User: What chemical problem does this site on Methanolobus acylphosphatase pose for a nanobody?

The target: MKKRAEIIIHGRVQKAGFRDFIDEIAFDLDLNGRVRNLDDGTVQVICEGEDSSITILLEKVNITQYPIKVMSIDVVYKEPTGEYSTFDIIREEDLKEAMYEKIDTMVMHLRGICLSP

The starting nanobody: QVQLQESGGGLVAAGGSLRLSCAASGNTFNIDTMGWYRQAPGKERELVASISIGGIRVYADSVKGRFTISRDNAKNTVYLAMASLKPEDTAVYYCAAALRTGGILPLIYEEDYQYWGQGTQVTVSS

Backbone model:
Amino acid sequence: MKKRAEIIIHGRVQKAGFRDFIDEIAFDLDLNGRVRNLDDGTVQVICEGEDSSITILLEKVNITQYPIKVMSIDVVYKEPTGEYSTFDIIREEDLKEAMYEKIDTMVMHLRGICLSP
Amino acid sequence: QVQLQESGGGLVAAGGSLRLSCAASGNTFNIDTMGWYRQAPGKERELVASISIGGIRVYADSVKGRFTISRDNAKNTVYLAMASLKPEDTAVYYCAAALRTGGILPLIYEEDYQYWGQGTQVTVSS
């Protein structure tokens, strides 16, 4: 049976390799969706696929292995949307870099036409 | 052989908060999942939230972000912190507990729970 799970992982979880670890699990289980770090220090996973595969993912991510310590996991189950055809990692470096490029472009534009700062 | 005692229900204005508690007593050694169900007038009883002994939590979509389930394993007590309450949250809230199944995920189906409290009324006035 296909399901969608919206997962929030709490703890010391925004450390090198954890999102890659989750991505590897999702690939092995043929799950689609995404994983990302949230600004509140949690890791968000959205995944769609077989209910049994989602269960295995939840079991495997519930780890304590330095530097990672999962302290709790929140799950909401929903009907699958089909919006994901792959499983992707959303990295804050990419988001920060894109934001800095936008800010730099805006600043250069304002300086070039002498608008207010 | 397991008794569940709920407390904390009552009348509250919309937008308000309540905290429900449920203490388990008796032969609690094999209890794993504890959870909260609710039943509004004319509706079927529905899962609100459940939590495994290991701290994995499942929420109904309708309460995500507003309600928080937690537990104190030393006291065999489960809590439901309810915030931003709406009139549609009005219901009798039941504490439930289930025996260990060997899995780590909290149970989400009503028939998997062996022990039930008598219920506590939550009324949200608008």

Model: The site sets an exposed strand beside a helix, mixing backbone groups that need hydrogen bonds with greasy and charged side chains. Structures and binding changes alike are computed here, and none is confirmed by measurement. Numbering is sequential along each chain.

Initially, binder CDR2 residues Arg57 and Tyr59 pair backbones with target Ile73 and Val75, while CDR3 rests on the helix. Each variant is compared with the parent, the best design so far, and only improvements carry forward.

User: What does p.Ile104Pro do in CDR3?

Model: It is predicted to be harmful. Binder Ile104 rests against target Glu59, and with proline no reliable binding arrangement emerges. Proline restricts the backbone and has less reach, either of which could unsettle the loop.

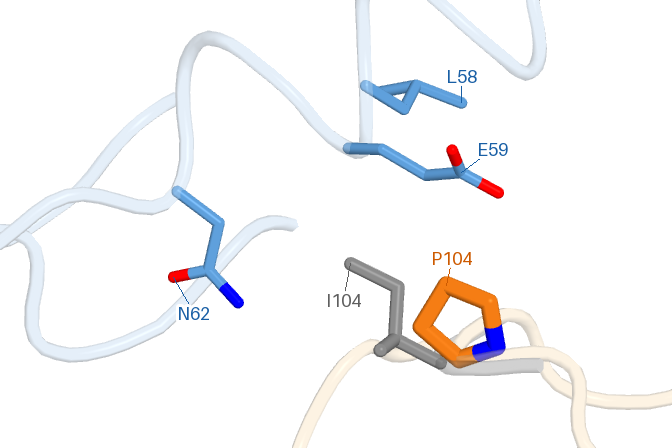
Binder p.Ile104Pro near target Leu58, Glu59 and Asn62, with the old side chain gray, the new one orange and target residues blue. Throughout, dashed lines are the polar contacts of just the one model drawn; the text goes by what most predictions agree on, which may be fewer bonds.

User: And p.Val58Ile in CDR2?

Model: This is expected to hurt. Binder Val58 lies against target Tyr77, whereas the isoleucine variant's placement is uncertain. The chemistry is similar, so the extra carbon may simply fit poorly.

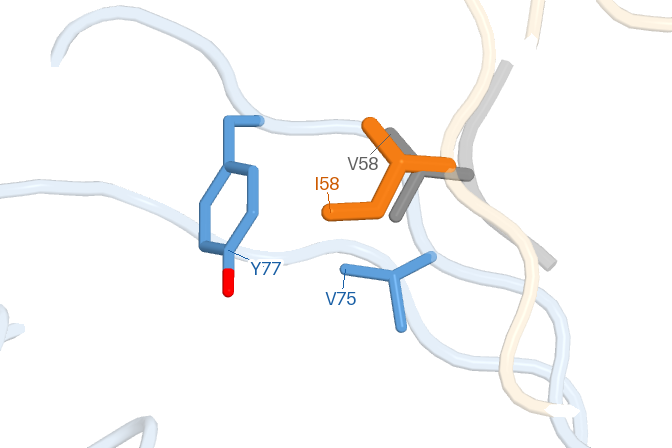
Binder p.Val58Ile beside target Val75 and Tyr77.

User: What about p.Thr33Val with p.Gly55Asn?

Model: The pair is predicted to be very helpful and becomes the parent. Binder residue 33, in CDR1, makes no steady target contact in either form. In CDR2, Gly55 only grazes target Ser72 and Ile73, but Asn55 sits against Ser72, hydrogen-bonds to the Met71 backbone and pairs backbones with Ile73. Binder Leu105 also gains contact with target Glu59, and binder Tyr109 bonds to target Lys3. Longer strand pairing is a plausible cause, though this variant cannot separate the substitutions.

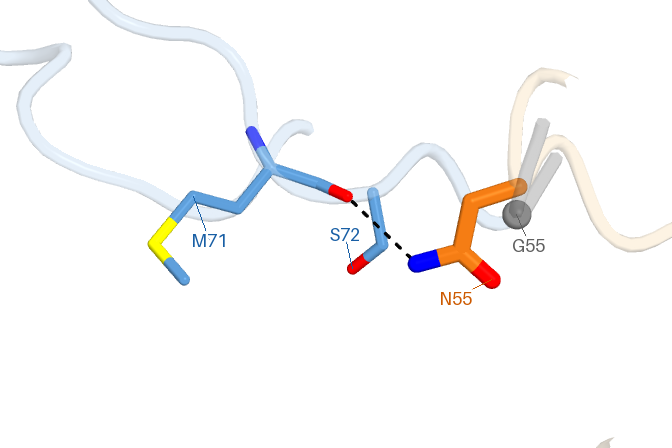
Binder p.Gly55Asn beside target Met71 and Ser72.

User: How does p.Arg57Tyr fare?

Model: It is expected to hurt badly. Besides pairing with the strand, binder Arg57 forms a salt bridge with target Asp74. Tyrosine yields no dependable model of the complex, perhaps because its long, rigid side chain cannot adapt to that acidic neighbour.

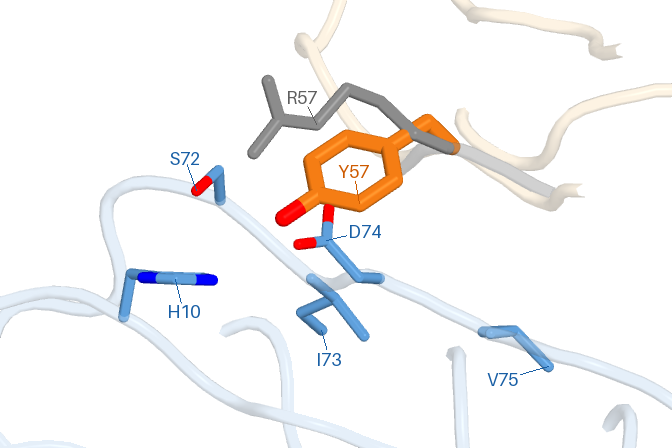
Binder p.Arg57Tyr overlaid on the parent's pose, with target His10, Ser72, Ile73, Asp74 and Val75.

User: What happens with p.Val58Ala?

Model: The substitution is predicted to be harmful. Where binder Val58 leans on target Tyr77, alanine only brushes it and Val75, suggesting that a methyl group covers too little of this hydrophobic patch.

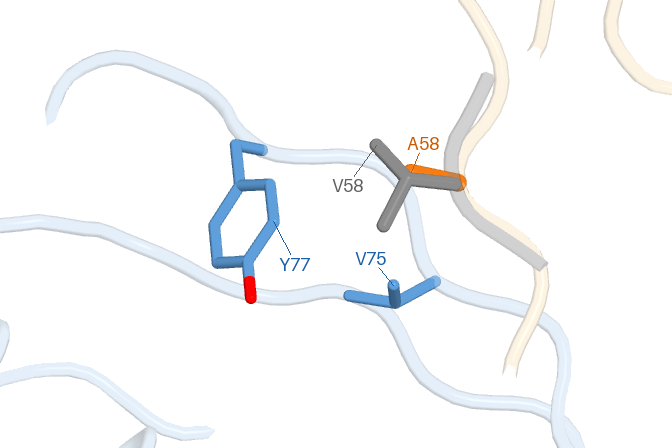
Binder p.Val58Ala beside target Val75 and Tyr77.

User: And p.Asn55Asp together with p.Arg57Ile?

Model: Together they are predicted to be very harmful. In the parent these binder residues engage the target strand from Met71 to Val75; the variant has no trustworthy placement. Aspartate lacks asparagine's side-chain hydrogen-bond donor, and isoleucine offers target Asp74 no polar partner. Either or both could be responsible.

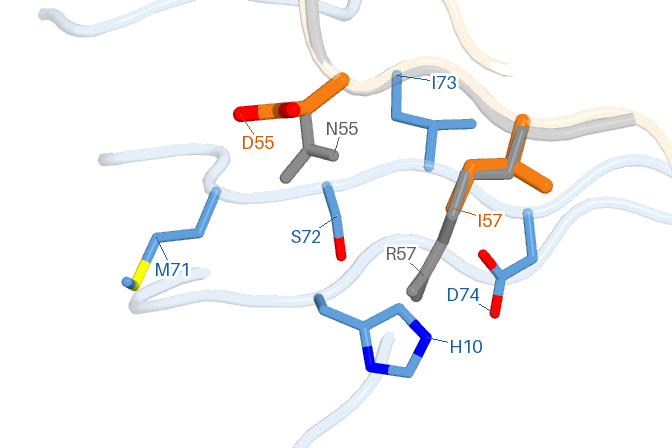
Binder p.Asn55Asp and p.Arg57Ile overlaid on the parent's pose, with target His10, Met71, Ser72, Ile73 and Asp74.

User: What does p.Arg57Asn do?

Model: It is expected to help, and it carries forward. Binder Asn57 keeps the backbone pairing with target Ile73 and Val75, trading the Asp74 salt bridge for a hydrogen bond. Binder Asn55 loses its bond to target Met71. These contacts do not explain the gain, but suggest that a charge is optional here.

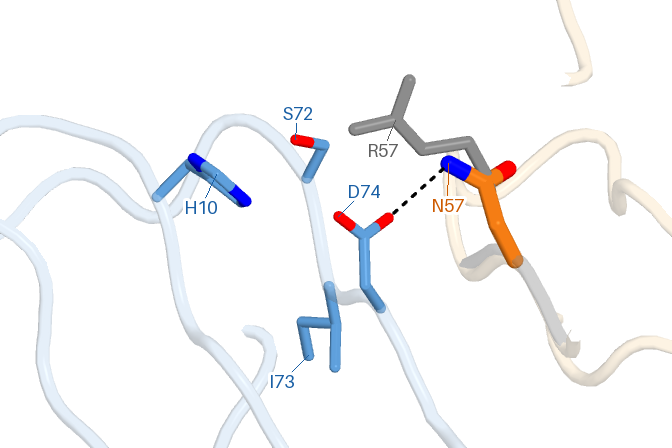
Binder p.Arg57Asn beside target His10, Ser72, Ile73 and Asp74.

User: How about p.Leu105Arg in CDR3?

Model: This is predicted to be helpful and joins the parent. Binder Leu105 touches target Thr55, Leu58 and Glu59, while arginine retains only Thr55. However, binder Ile56 and Pro106 now meet target Leu58, and binder Tyr109 hydrogen-bonds to target Asp51. The loops may settle better, and a positive charge plausibly suits this acidic helix.

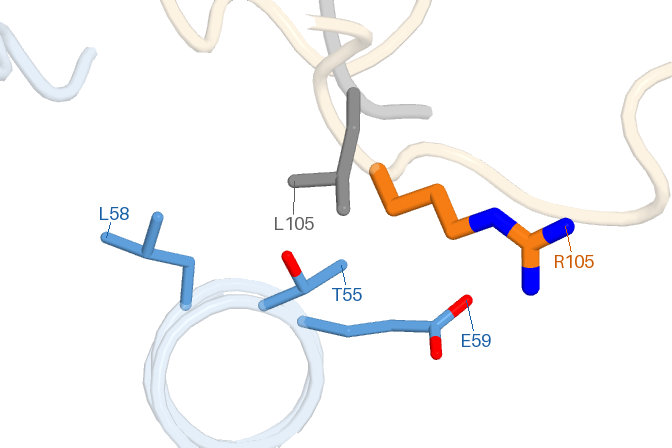
Binder p.Leu105Arg beside target Thr55, Leu58 and Glu59.

User: What is the outcome of p.Val58Gly?

Model: It is expected to hurt greatly. Binder Val58 now nestles against target Val75 and Tyr77, which glycine scarcely reaches. Binder Tyr59 gains a backbone bond to target Tyr77, but that apparently cannot offset the lost packing and a floppier strand.

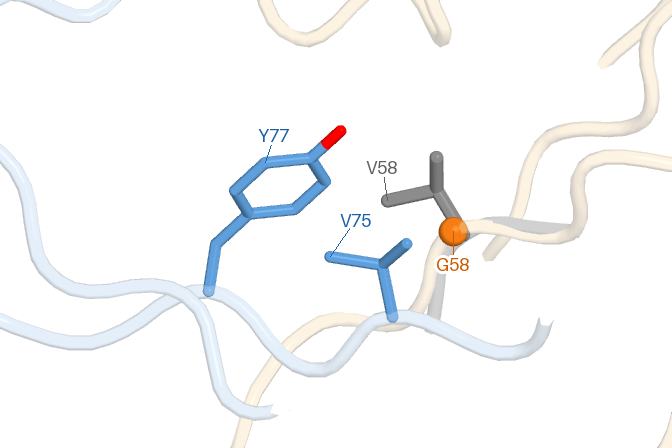
Binder p.Val58Gly beside target Val75 and Tyr77.

User: And p.Asn55Gly?

Model: This reversion is predicted to be very harmful. Binder Asn55 contacts target Ser72 and pairs backbones with Ile73; with glycine, the complex is no longer convincingly modelled. Since binder Val33 remains, asparagine matters in its own right, perhaps by steadying the end of the paired strand.

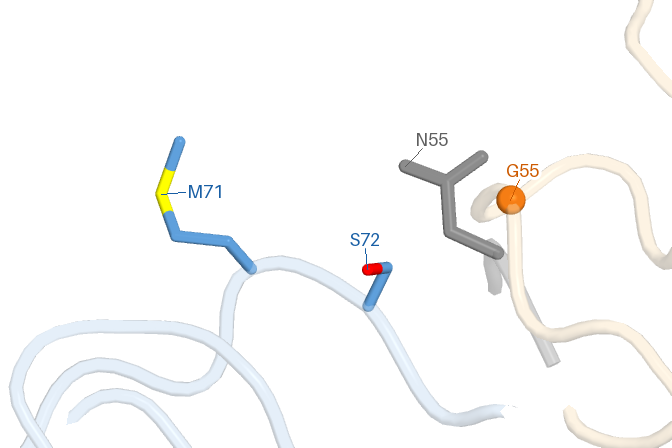
Binder p.Asn55Gly overlaid on the parent's pose, with target Met71 and Ser72.

User: What does p.Ile56Phe do in CDR2?

Model: Phenylalanine is expected to hurt severely. Binder Ile56 fits against target Leu58 and Ile73, spanning helix and strand. The variant finds no reliable position, probably because a broad ring crowds this junction.

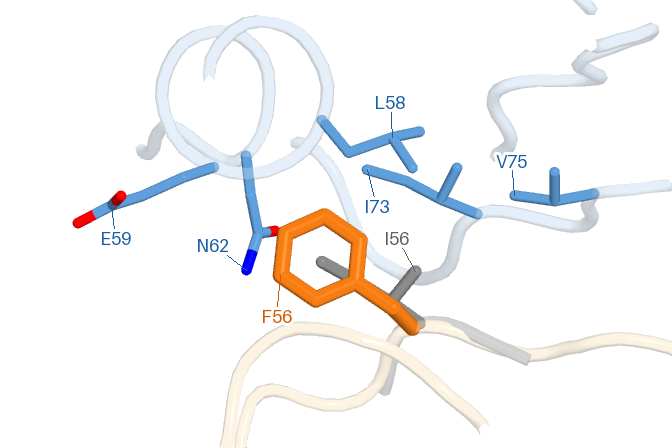
Binder p.Ile56Phe among target Leu58, Glu59, Asn62, Ile73 and Val75.

User: What about p.Gly54Gln with p.Val58Leu, both in CDR2?

Model: The combination is predicted to be very harmful. Binder Gly54 bonds through its backbone to target Asn62, and binder Val58 covers target Val75 and Tyr77. The variant's docking is unresolved. Leucine might overfill the patch, or glutamine might disturb the turn; neither is isolated.

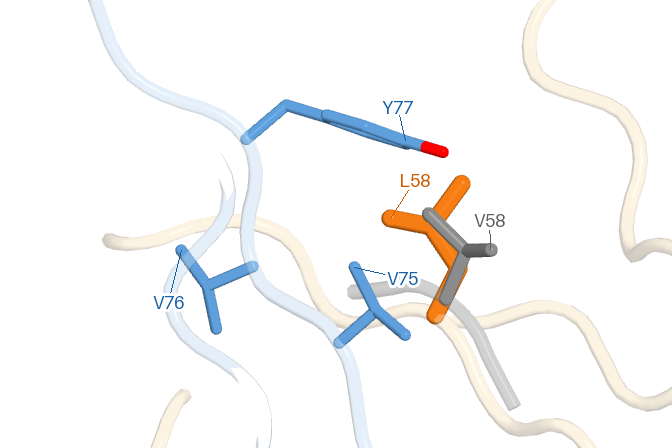
Binder p.Val58Leu beside target Val75, Val76 and Tyr77.

User: And p.Ile56Trp with p.Ile104His?

Model: These are expected to hurt a great deal. Binder Ile56 meets target Leu58 and Ile73, and binder Ile104 meets target Glu59 and Asn62, but no credible arrangement survives their replacement. Crowding by tryptophan would match the phenylalanine result, although histidine may contribute.

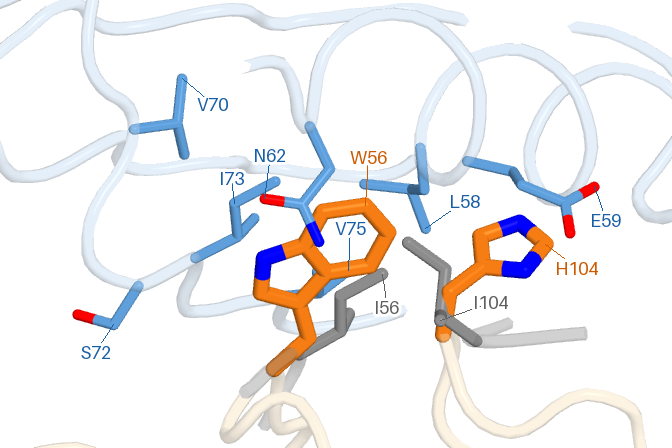
Binder p.Ile56Trp and p.Ile104His overlaid on the parent's pose, with target Leu58, Glu59, Asn62, Val70, Ser72, Ile73 and Val75.

User: How does p.Asn57His fare?

Model: It is predicted to be harmless, with no clear gain, so asparagine stays. Binder His57 preserves the backbone pairing with target Ile73 and Val75 and the hydrogen bond to Asp74. Unlike tyrosine, this compact polar ring seems able to do asparagine's job.

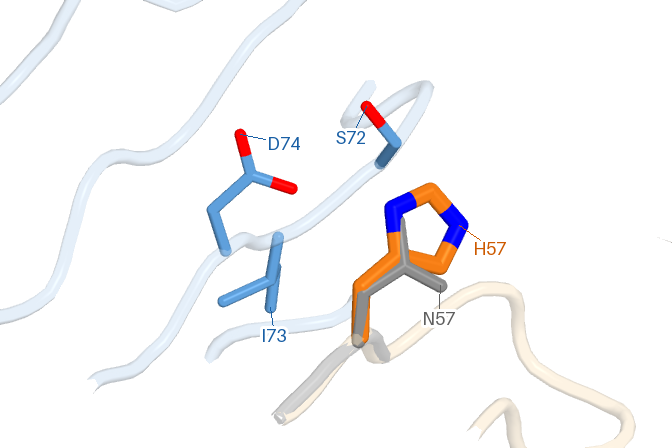
Binder p.Asn57His beside target Ser72, Ile73 and Asp74.

User: What happens with p.Arg105Tyr?

Model: The prediction is that it is very harmful. Binder Arg105 lies along target Thr55, while tyrosine leaves the binding geometry in doubt. Leucine and arginine both give plausible complexes, so a stiff aromatic ring may be the problem, beyond the lost charge.

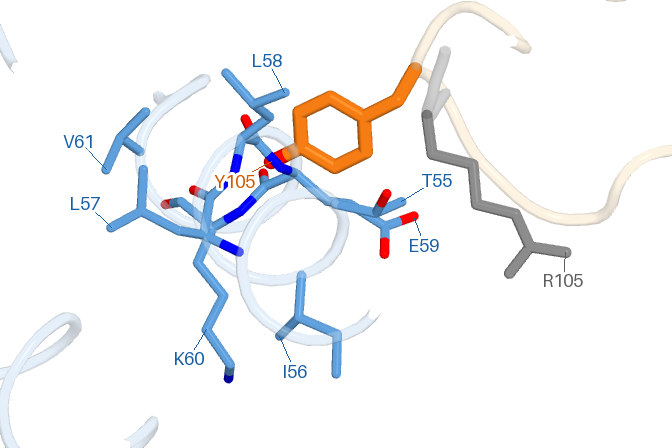
Binder p.Arg105Tyr overlaid on the parent's pose, with target residues Thr55 through Val61.

User: And p.Gly54Pro?

Model: Proline is predicted to be harmless but no better, so glycine remains. Binder residue 54 loses its backbone bond to target Asn62 and only skims it. Binder Asn55 instead bonds to Asn62 and touches target Met71, while binder Ile104 and Arg105 lose contact with target Asn62 and Thr55, respectively. The gains and losses may roughly cancel.

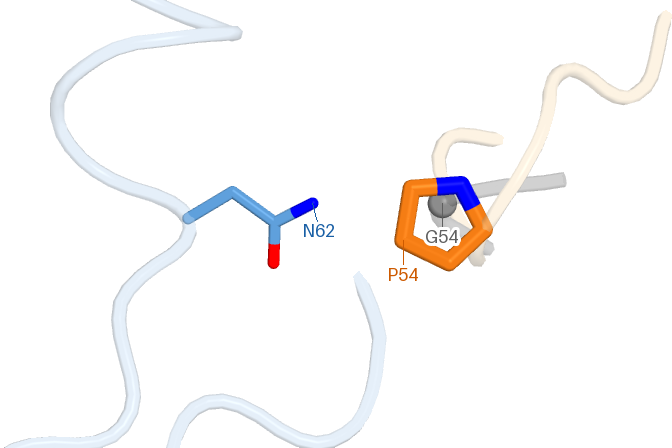
Binder p.Gly54Pro beside target Asn62.

User: What does p.Tyr59Asn do in CDR2?

Model: It is expected to hurt substantially. Binder Tyr59 pairs backbones with target Val75, and the asparagine variant cannot be placed with confidence. That contact alone does not explain the loss, since asparagine has the same backbone. Tyrosine may better support the strand's shape.

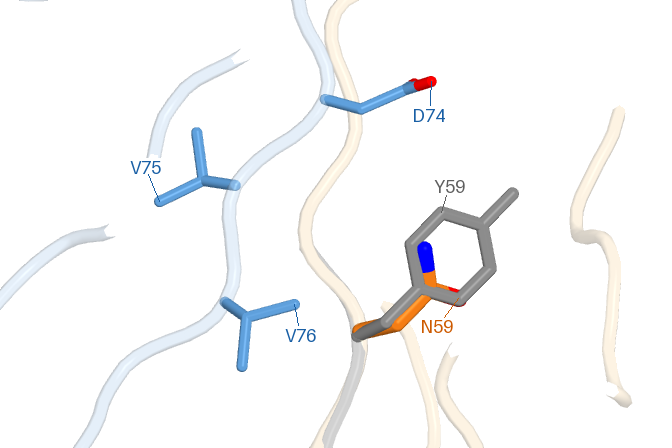
Binder p.Tyr59Asn overlaid on the parent's pose, with target Asp74, Val75 and Val76.

User: How about p.Asn57Arg?

Model: It is predicted to be helpful and becomes the parent. Binder Arg57 keeps the strand pairing, turns the hydrogen bond with target Asp74 into a salt bridge and bonds to target Ser72, although binder Lys64 loses its salt bridge to target Glu6. The opposite substitution was favored earlier, when the binder still had Leu105. The preference may therefore depend on context, or reflect variability in the predictions.

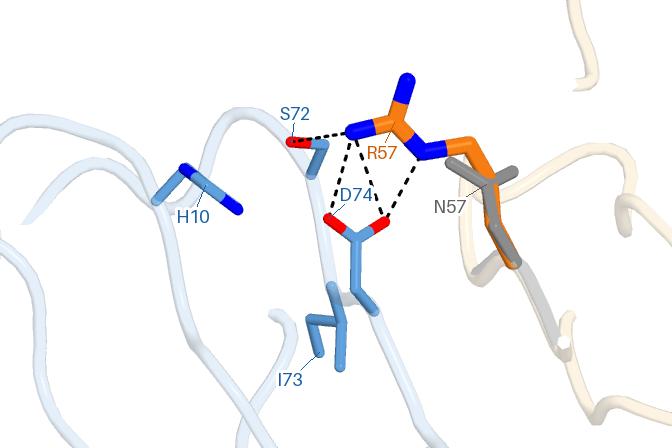
Binder p.Asn57Arg beside target His10, Ser72, Ile73 and Asp74.

User: Which design comes out best overall?

Model: The one carrying p.Thr33Val, p.Gly55Asn and p.Leu105Arg, with Arg57 restored. It is predicted to bind far better than the start, through a confidently modelled interface.

Its sequence: QVQLQESGGGLVAAGGSLRLSCAASGNTFNIDVMGWYRQAPGKERELVASISIGNIRVYADSVKGRFTISRDNAKNTVYLAMASLKPEDTAVYYCAAALRTGGIRPLIYEEDYQYWGQGTQVTVSS

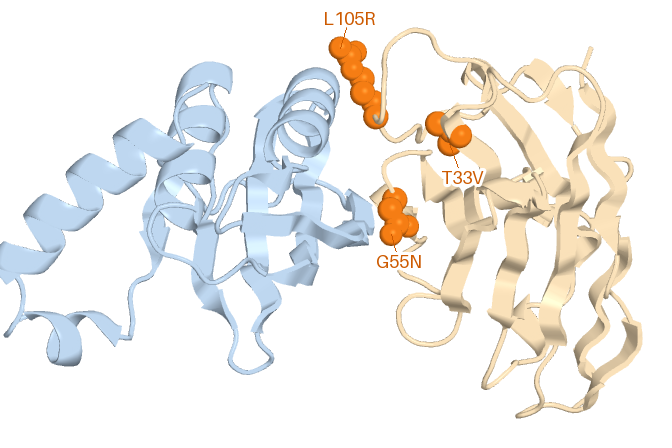
The whole final complex, with the target pale blue, the binder pale orange and side chains that differ from the start as orange spheres.

User: So what does this target want from a binder?

Model: The predictions favor a CDR2 strand paired with target Ile73 and Val75 through binder residues 55, 57 and 59. They favor asparagine at 55, tyrosine at 59, and a polar partner for target Asp74 at 57, where arginine, asparagine and histidine all serve. Between these, closely fitting aliphatic side chains are preferred: Ile56 against target Leu58 and Ile73, and Val58 against target Val75 and Tyr77. Binder position 54 accepts glycine or proline.

On the helix, the favored binder residues are Ile104 and Arg105, the latter forming a salt bridge with target Glu59 in the final model. Binder Asp61, Lys64, Pro106, Ile108 and Tyr109 also make contact, but their preferences are untested.

The predictions argue against phenylalanine at binder position 56, tyrosine at 57 or 105, glycine at 55, asparagine at 59, proline at 104, and either shrinking or enlarging Val58.